User: The target is bacterial malate dehydrogenase: MTLKPPVRIAVTGAAGQIAYATLFRIAGGIMLGRDQPVILQLLDLPQAQQALRGVIMEMQDCAFPLLADIFATDDPEVAFKDADIALLIGARPRTQGMERADLLHANAEIFKIQGAALNKVANRNVKVLVVGNPANTNAYIAMKSAPDIPPENFTALMRLDHHRAVS

The starting nanobody is: QVQLVESGGGLVQAGGSLRLSCAASGFTFRIRFMYWYRQAPGKEREWVAAINVANGKTRYADSVKGRFTISRDNAKNTVYLQMNSLKPEDTAVYYCNVWAITSAGRYVDYWGQGTQVTVSA

A model of the two together, with the target as the first chain:
């Protein structure tokens, strides 16, 4: 089997449970195929970097043949650099005392920042997969913040593999 | 270093008033929401009040509505809880909780150490 050139996949919220399952499925060839090597570019908060190092060590111990490289960062311009795929996981969780409008505005700020970073440093034809409710609105905001990336490359994902596996 | 320092707790008789403060310092991220929570002995921590820093909007738990007022100063890094008409059931440790957004477009929250409020009958 001839292997394709590696694909760079940026993953935000990478220390979270939703991202964890998805990272293993990607590295295992389930999402992109058994002939597609990947480079995983993991983004999370500065305080999550130790947890991400643990995830990386676990994945390296699995010796995935398709995992060409993996690294963690807290800098979105490093995480999104030359990305071919961006999986945007991580919305502000609703807490008591938040109205729906507050939550919407808080999430809009997230995807505006991440969309602008993608526009600056990602591959011009990057595919952007936005996860988390309201996924359509969040994907639209990311798209509007990335005018140099084709709008058709933005997709809203209402559910991930973790939810399907549990249900 | 990020610090949240609560103050203003103490012993007060029922019907009295206290004003709690939470001073936030060391933040390089933009503060967006500030909250008060409380935890009475043997109970789960419960939400008390919230303020949206961007628009000044406030919210209150039903148990404190009309008696407690959350506010912030012009610098927007100190939040207050004015507690009037205090009842023995308001006895708890009161915690400040602050949410900020990072330059990476991620929300993070911080908790203070708490301040004790004791309301005697």
């Amino acid at each position: 089997m001839t292997l394709k050139p590696p694909v760079r996949i940026a993953v935000t919220g990478a220390a979270g449970q939703i991202a964890y399952a998805t990272l293993f499925r990607i590295a295992g060839g389930i999402m992109l195929g058994r002939d597609q090597p990947v480079i995983l570019q993991l983004l999370d908060l500065p305080q999550a970097q130790q947890a991400l190092r643990g995830v990386i060590m676990e994945m390296q111990d699995c010796a995935f043949p398709l995992l060409a490289d993996i690294f963690a960062t807290d800098d979105p311009e490093v995480a999104f650099k030359d990305a071919d795929i961006a999986l945007l996981i991580g919305a502000r969780p609703r807490t008591q005392g938040m109205e729906r409008a507050d939550l919407l505005h808080a999430n809009a700020e997230i995807f505006k920042i991440q969309g602008a970073a993608l526009n600056k440093v990602a591959n011009r034809n990057v595919k952007v997969l936005v996860v988390g409710n309201p996924a359509n609105t969040n994907a639209y905001i990311a798209m509007k913040s990335a005018p140099d990336i084709p709008p058709e490359n933005f997709t809203a994902l209402m559910r991930l593999d973790h939810h399907r596996a549990v249900s | 270093q990020v610090q949240l320092v609560e103050s203003g707790g103490g012993l007060v008789q029922a019907g009295g008033s206290l004003r709690l403060s939470c001073a936030a310092s060391g933040f390089t991220f933009r503060i967006r929401f500030m909250y008060w929570y409380r935890q009475a002995p043997g109970k789960e921590r419960e939400w008390v009040a919230a303020i949206n820093v961007a628009n000044g909007k406030t919210r209150y738990a039903d148990s404190v509505k009309g008696r407690f007022t959350i506010s912030r100063d012009n610098a927007k890094n100190t939040v207050y809880l004015q507690m009037n008409s205090l009842k023995p059931e308001d006895t708890a440790v009161y915690y400040c909780n602050v949410w900020a957004i990072t330059s990476a477009g991620r929300y993070v929250d911080y908790w203070g150490q708490g301040t004790q409020v004791t309301v005697s009958a």

Advisor: All structures and binding outcomes here are predictions, with no experimental measurement behind them.

User: Numbering each chain sequentially, what does N55S+R106L do to the binder?

Advisor: N55 in CDR2 grazes target D102, while R106 in CDR3 forms a salt bridge with target D44 and rests against L45. The pair is predicted to bind far better and becomes the template. S55 makes no lasting contact, and L106 nestles against target L43, D44 and L45. Leucine plausibly suits this partly hydrophobic patch, though neither mutation is tested alone.

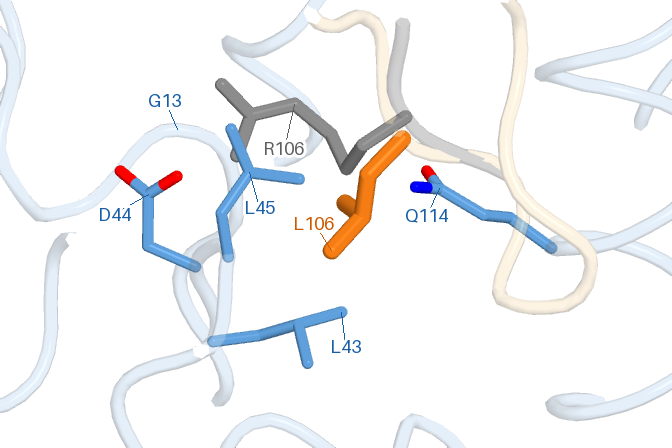
R106L near target L43, D44 and L45, with the old side chain gray, the new one orange and target residues blue. Only one of the repeated predictions is pictured each time, with dashes for its possible hydrogen bonds; only those that persist from model to model count as bonds in the text.

User: What about F33W+G105S?

Advisor: F33 in CDR1 lies against target D102, and G105 in CDR3 has a backbone hydrogen bond with target Q114. This trial ranks far lower than the template. No reliable pose emerges; both residues grow, so crowding at either is possible.

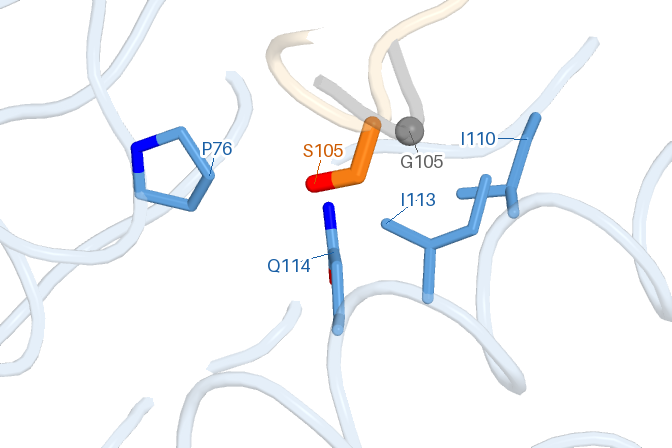
G105S near target P76, I110, I113 and Q114.

User: And F33G+S55N+W99Q+L106R?

Advisor: F33 touches target D102, S55 has no steady partner, W99 in CDR3 covers target R92, M98 and A106, and L106 meets target L43 to L45. The modelled interaction gets much weaker. The binder cannot be placed with confidence, so contacts cannot single out a cause.

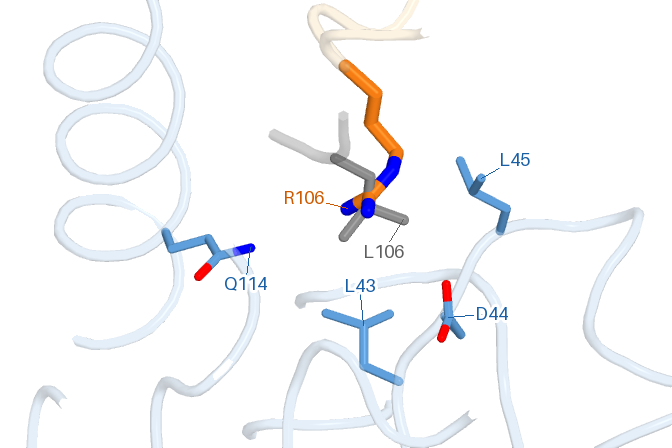
L106R overlaid on the template pose, near target L43, D44 and L45.

User: How does Y107L fare?

Advisor: Y107 in CDR3 leans on target R92 and P93. The mutation is predicted to diminish binding sharply. Leucine keeps the contact with R92 but loses P93, suggesting that a broad aromatic ring spans this target loop better than a shorter, branched side chain.

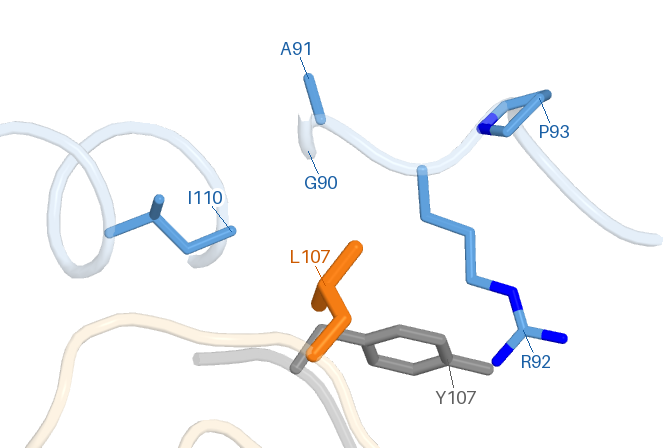
Y107L near target A91, R92, P93 and I110.

User: What happens with G105M+V108F?

Advisor: G105 makes the backbone hydrogen bond with target Q114, and V108 in CDR3 touches target L45. The variant ranks much worse. Its pose is uncertain, leaving excess bulk at either position as only a guess.

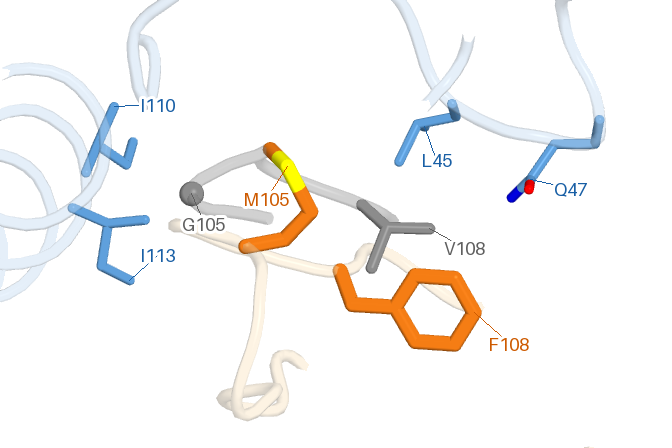
G105M+V108F overlaid on the template pose, near target L45, Q47, I110 and I113.

User: What does R59N do?

Advisor: R59 in CDR2 lies along target E99. With asparagine, the design is predicted to bind worse. N59 only brushes target G97 and E99, probably because it lacks the reach and positive charge that suit an acidic partner.

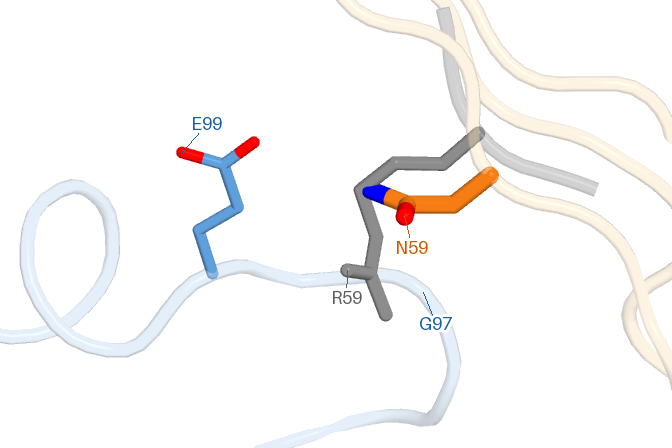
R59N near target G97 and E99.

User: And F33A?

Advisor: F33 presses against target D102. The mutation is predicted to boost binding and joins the template. A33 hardly reaches D102, while binder A50 gains contact with target G97 and binder R59 loses its packing against target E99. Removing a bulky ring beside a carboxylate may let the surfaces settle more comfortably.

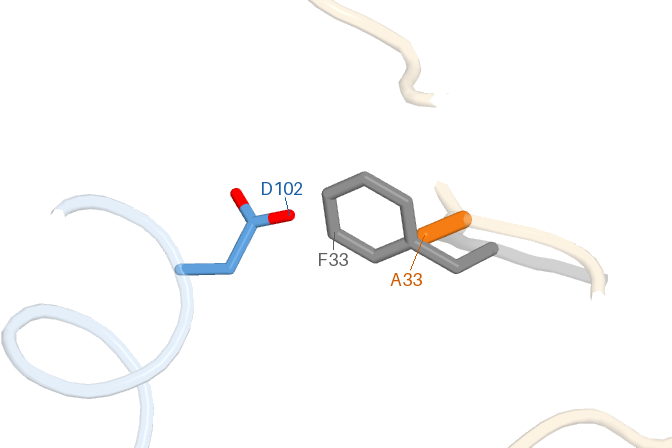
F33A near target D102.

User: How about R32D?

Advisor: R32 in CDR1 has no stable target contact in this template. The charge reversal ranks lower. D32 forms a salt bridge with target R92 and binder Y35 gains a hydrogen bond to target T95, but binder W99 leaves target M98 and A106, and binder A50 leaves target G97. The lost packing may outweigh the polar gains.

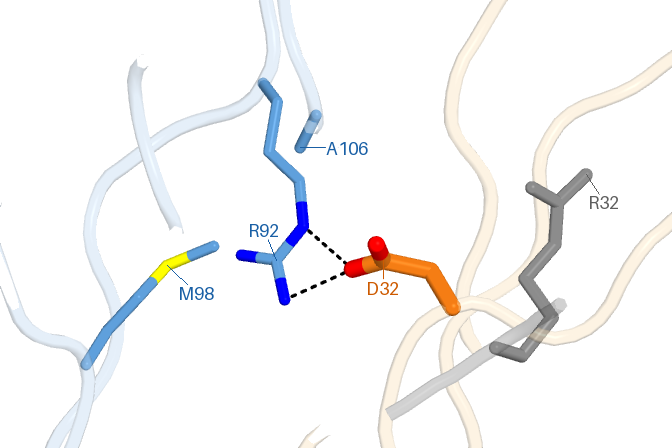
R32D near target R92, M98 and A106, with the old binder overlaid on the new pose.

User: What comes of T102S+V108A?

Advisor: In CDR3, T102 skims target L45 and I113, and V108 sits against L45. The modelled interaction gets weaker. Both smaller residues keep the same partners, so the contacts do not explain the drop.

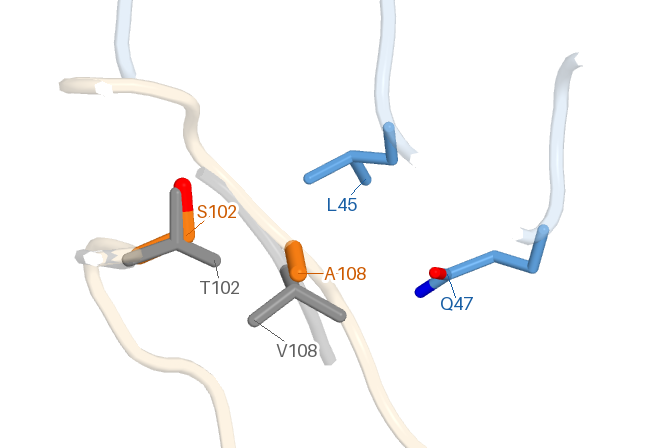
T102S+V108A near target L45 and Q47.

User: And A50G+W99I+L106F+Y107R?

Advisor: A50 in CDR2 touches target G97, and W99 covers target R92, M98 and A106. L106 meets target L43 to L45, and Y107 rests on target R92 and P93. This combination is predicted to bind far worse. It yields no trustworthy pose, perhaps because so much packing changes at once.

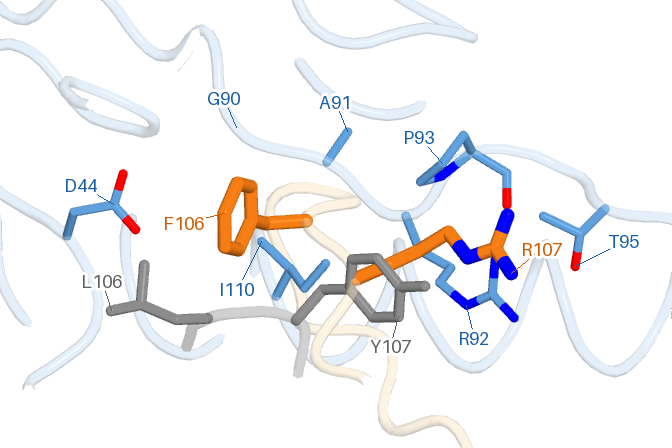
L106F+Y107R overlaid on the template pose, near target D44, R92, P93 and I110.

User: What does R32D+V108A do?

Advisor: R32 lacks a steady partner, and V108 contacts target L45. The pair ranks worse than the template. D32 bridges to target R92, A108 keeps target L45, and binder R30 gains a salt bridge with target E109. As with R32D alone, binder W99 and A50 lose packing, which may again be the cost.

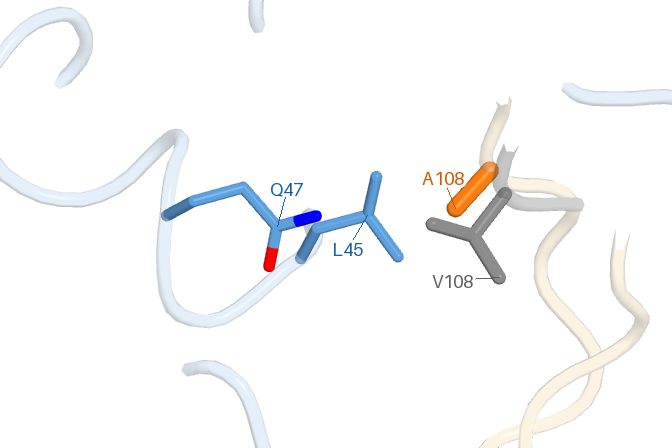
V108A near target L45 and Q47.

User: How does W99Q+Y107F fare?

Advisor: W99 lies against target R92, M98 and A106, and Y107 against target R92 and P93. Together the mutations are predicted to diminish binding. Q99 touches and hydrogen bonds to R92 but misses M98 and A106, while F107 keeps both of tyrosine's partners. That points tentatively to the loss of tryptophan.

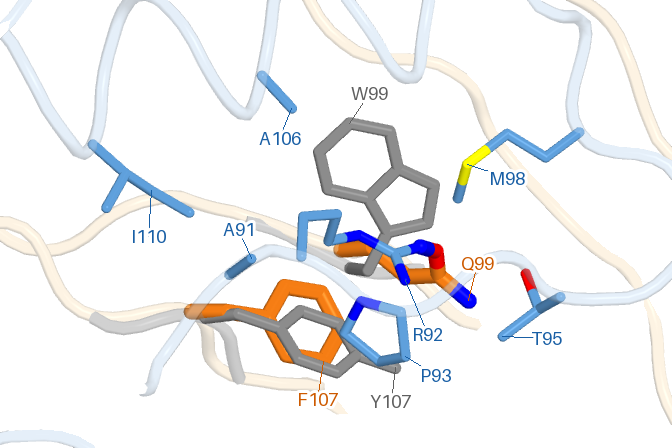
W99Q+Y107F near target R92, P93, M98 and A106.

User: And W99Q alone?

Advisor: W99 again starts against target R92, M98 and A106. This trial ranks lower. Q99 hydrogen bonds to R92 and binder R32 gains a salt bridge with target E109, but binder I101 loses target A106. In this template, the new polar contacts apparently cannot replace the large ring's packing.

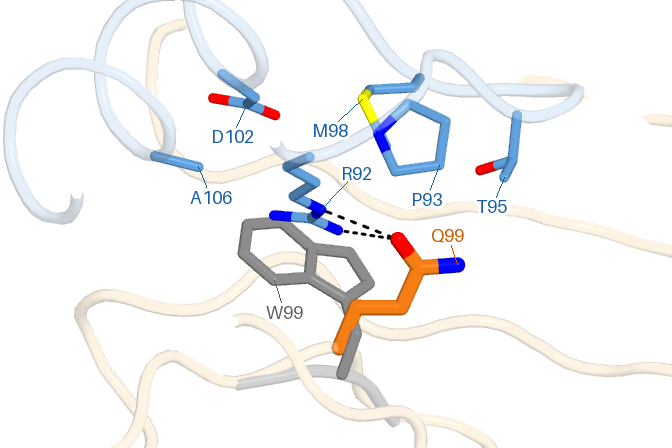
W99Q near target R92, T95, M98 and A106.

User: What about S55R?

Advisor: S55 only grazes target E99. The ranking is essentially unchanged, and the template keeps serine. R55 finds no lasting partner, which suggests that the position contributes little here.

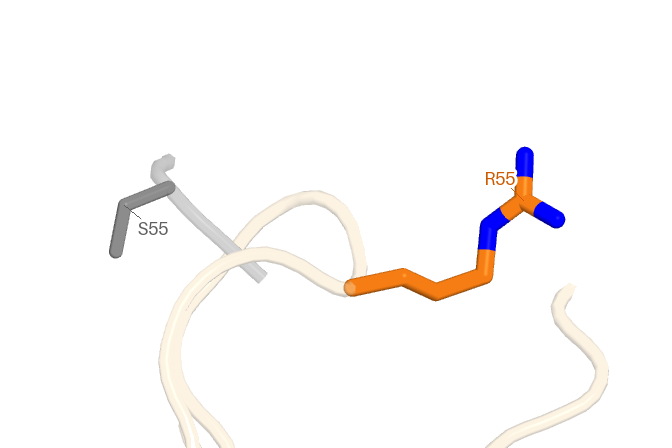
S55R with the old binder overlaid on the new pose and no target residue close enough to draw.

User: What happens with R32D+K57R+W99Q+V108A?

Advisor: R32 has no steady contact, K57 in CDR2 rests on target E99, W99 covers target R92, M98 and A106, and V108 touches target L45. The modelled interaction gets stronger, and this becomes the template.

D32 forms a salt bridge with target R92, and Q99 hydrogen bonds to target R92 and T95. R57 keeps target E99 and adds a salt bridge with target D102, while A108 stays on target L45. Binder R30 also pairs with target E109, and binder Y35 hydrogen bonds to target T95.

R32D and W99Q each rank lower alone, so context matters. Perhaps D32 favors an arrangement around target R92 that suits glutamine better than tryptophan, or R57's new bridge tips the balance. The trial cannot separate these explanations.

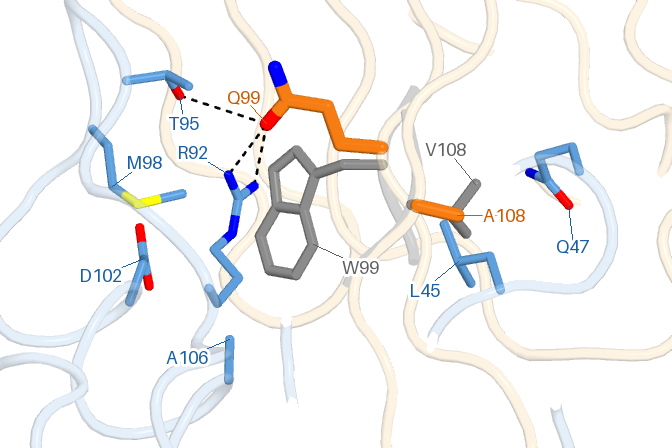
W99Q+V108A near target L45, Q47, R92 and T95.

User: How about R59Y+I101M?

Advisor: R59 contacts target G97 and forms a salt bridge with target E99, while I101 in CDR3 sits on the target helix at A106, E109 and I110. The pair ranks far lower. There is no dependable pose to inspect, but lost charge and a poorer fit on the helix are both plausible.

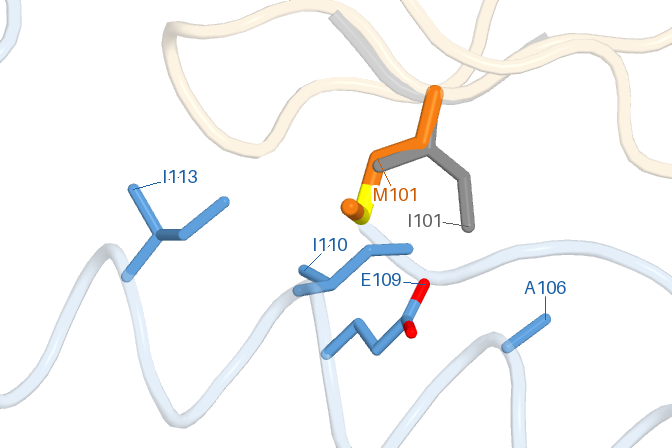
I101M near target A106, E109, I110 and I113.

User: What does Y107R do?

Advisor: Y107 rests on target R92 and P93. With arginine, the design is predicted to bind much worse. R107 keeps both partners, but binder Q99 loses its hydrogen bond to target T95, and binder Y35 loses its packing on T95 and its bond to the target Q96 backbone. A positive charge beside target R92 may unsettle this loop's contacts.

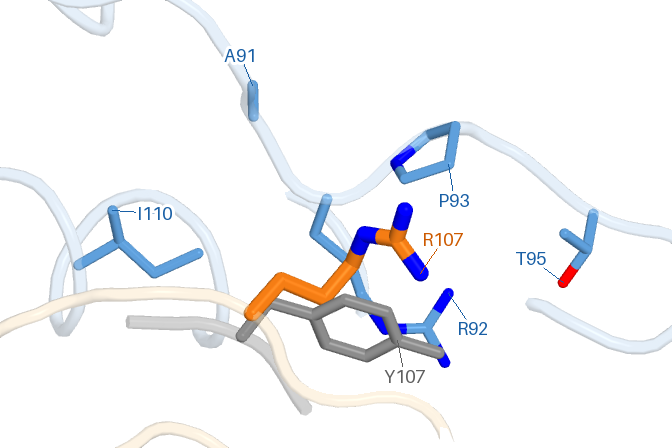
Y107R near target R92, P93 and T95.

User: And Y35K+A50K+I101T+Y110M?

Advisor: Y35 in CDR1 hydrogen bonds to target T95 and the Q96 backbone, and A50 brushes target G97. I101 lies on target A106, E109 and I110, while binder Y110 in CDR3 hydrogen bonds to target Q47. The modelled interaction gets far weaker. No convincing pose remains, so lost hydrogen bonds, reduced packing and poorly accommodated lysines are only candidate causes.

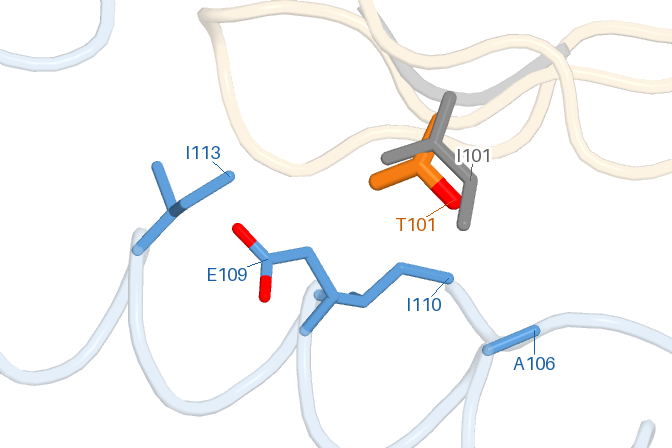
I101T near target A106, E109, I110 and I113.

User: Which design ranks best overall?

Advisor: The template carrying R32D+F33A+N55S+K57R+W99Q+R106L+V108A is predicted to bind far better than the starting nanobody, with a confidently modelled interface.

Its sequence is: QVQLVESGGGLVQAGGSLRLSCAASGFTFRIDAMYWYRQAPGKEREWVAAINVASGRTRYADSVKGRFTISRDNAKNTVYLQMNSLKPEDTAVYYCNVQAITSAGLYADYWGQGTQVTVSA

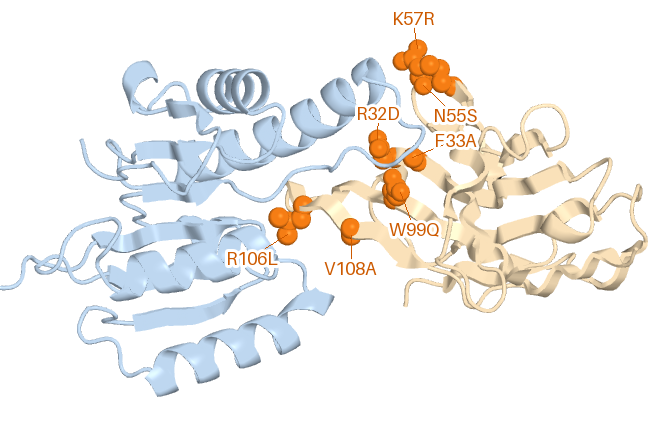
The whole final complex, with the target pale blue, the binder pale orange and side chains that differ from the start as orange spheres.

User: What does this target want from a binder?

Advisor: The predictions favor a CDR3 that supplies nonpolar packing: L106 against target L43 to L45, I101 on the helix bearing target A106 and I110, and an aromatic ring at binder 107 across target R92 and P93. Binder G105 adds a backbone hydrogen bond with target Q114. Of these positions, only 107 is tested by single mutations.

Around that packing, the models favor complementary charges, with binder R57 and R59 facing target E99 and D102, binder R30 facing target E109, and binder D32 facing target R92. Binder Y35 and Q99 hydrogen bond to the target loop around T95, and framework W47 rests on target Q96 and G97. Alanine is preferred over phenylalanine at binder 33.

The predictions argue against leucine or arginine at binder 107, asparagine at 59 and, less certainly, anything larger than glycine at 105. They favor binder D32 and Q99 only in the combination that includes R57 and A108, so a new salt bridge or hydrogen bond should be weighed against the packing it displaces.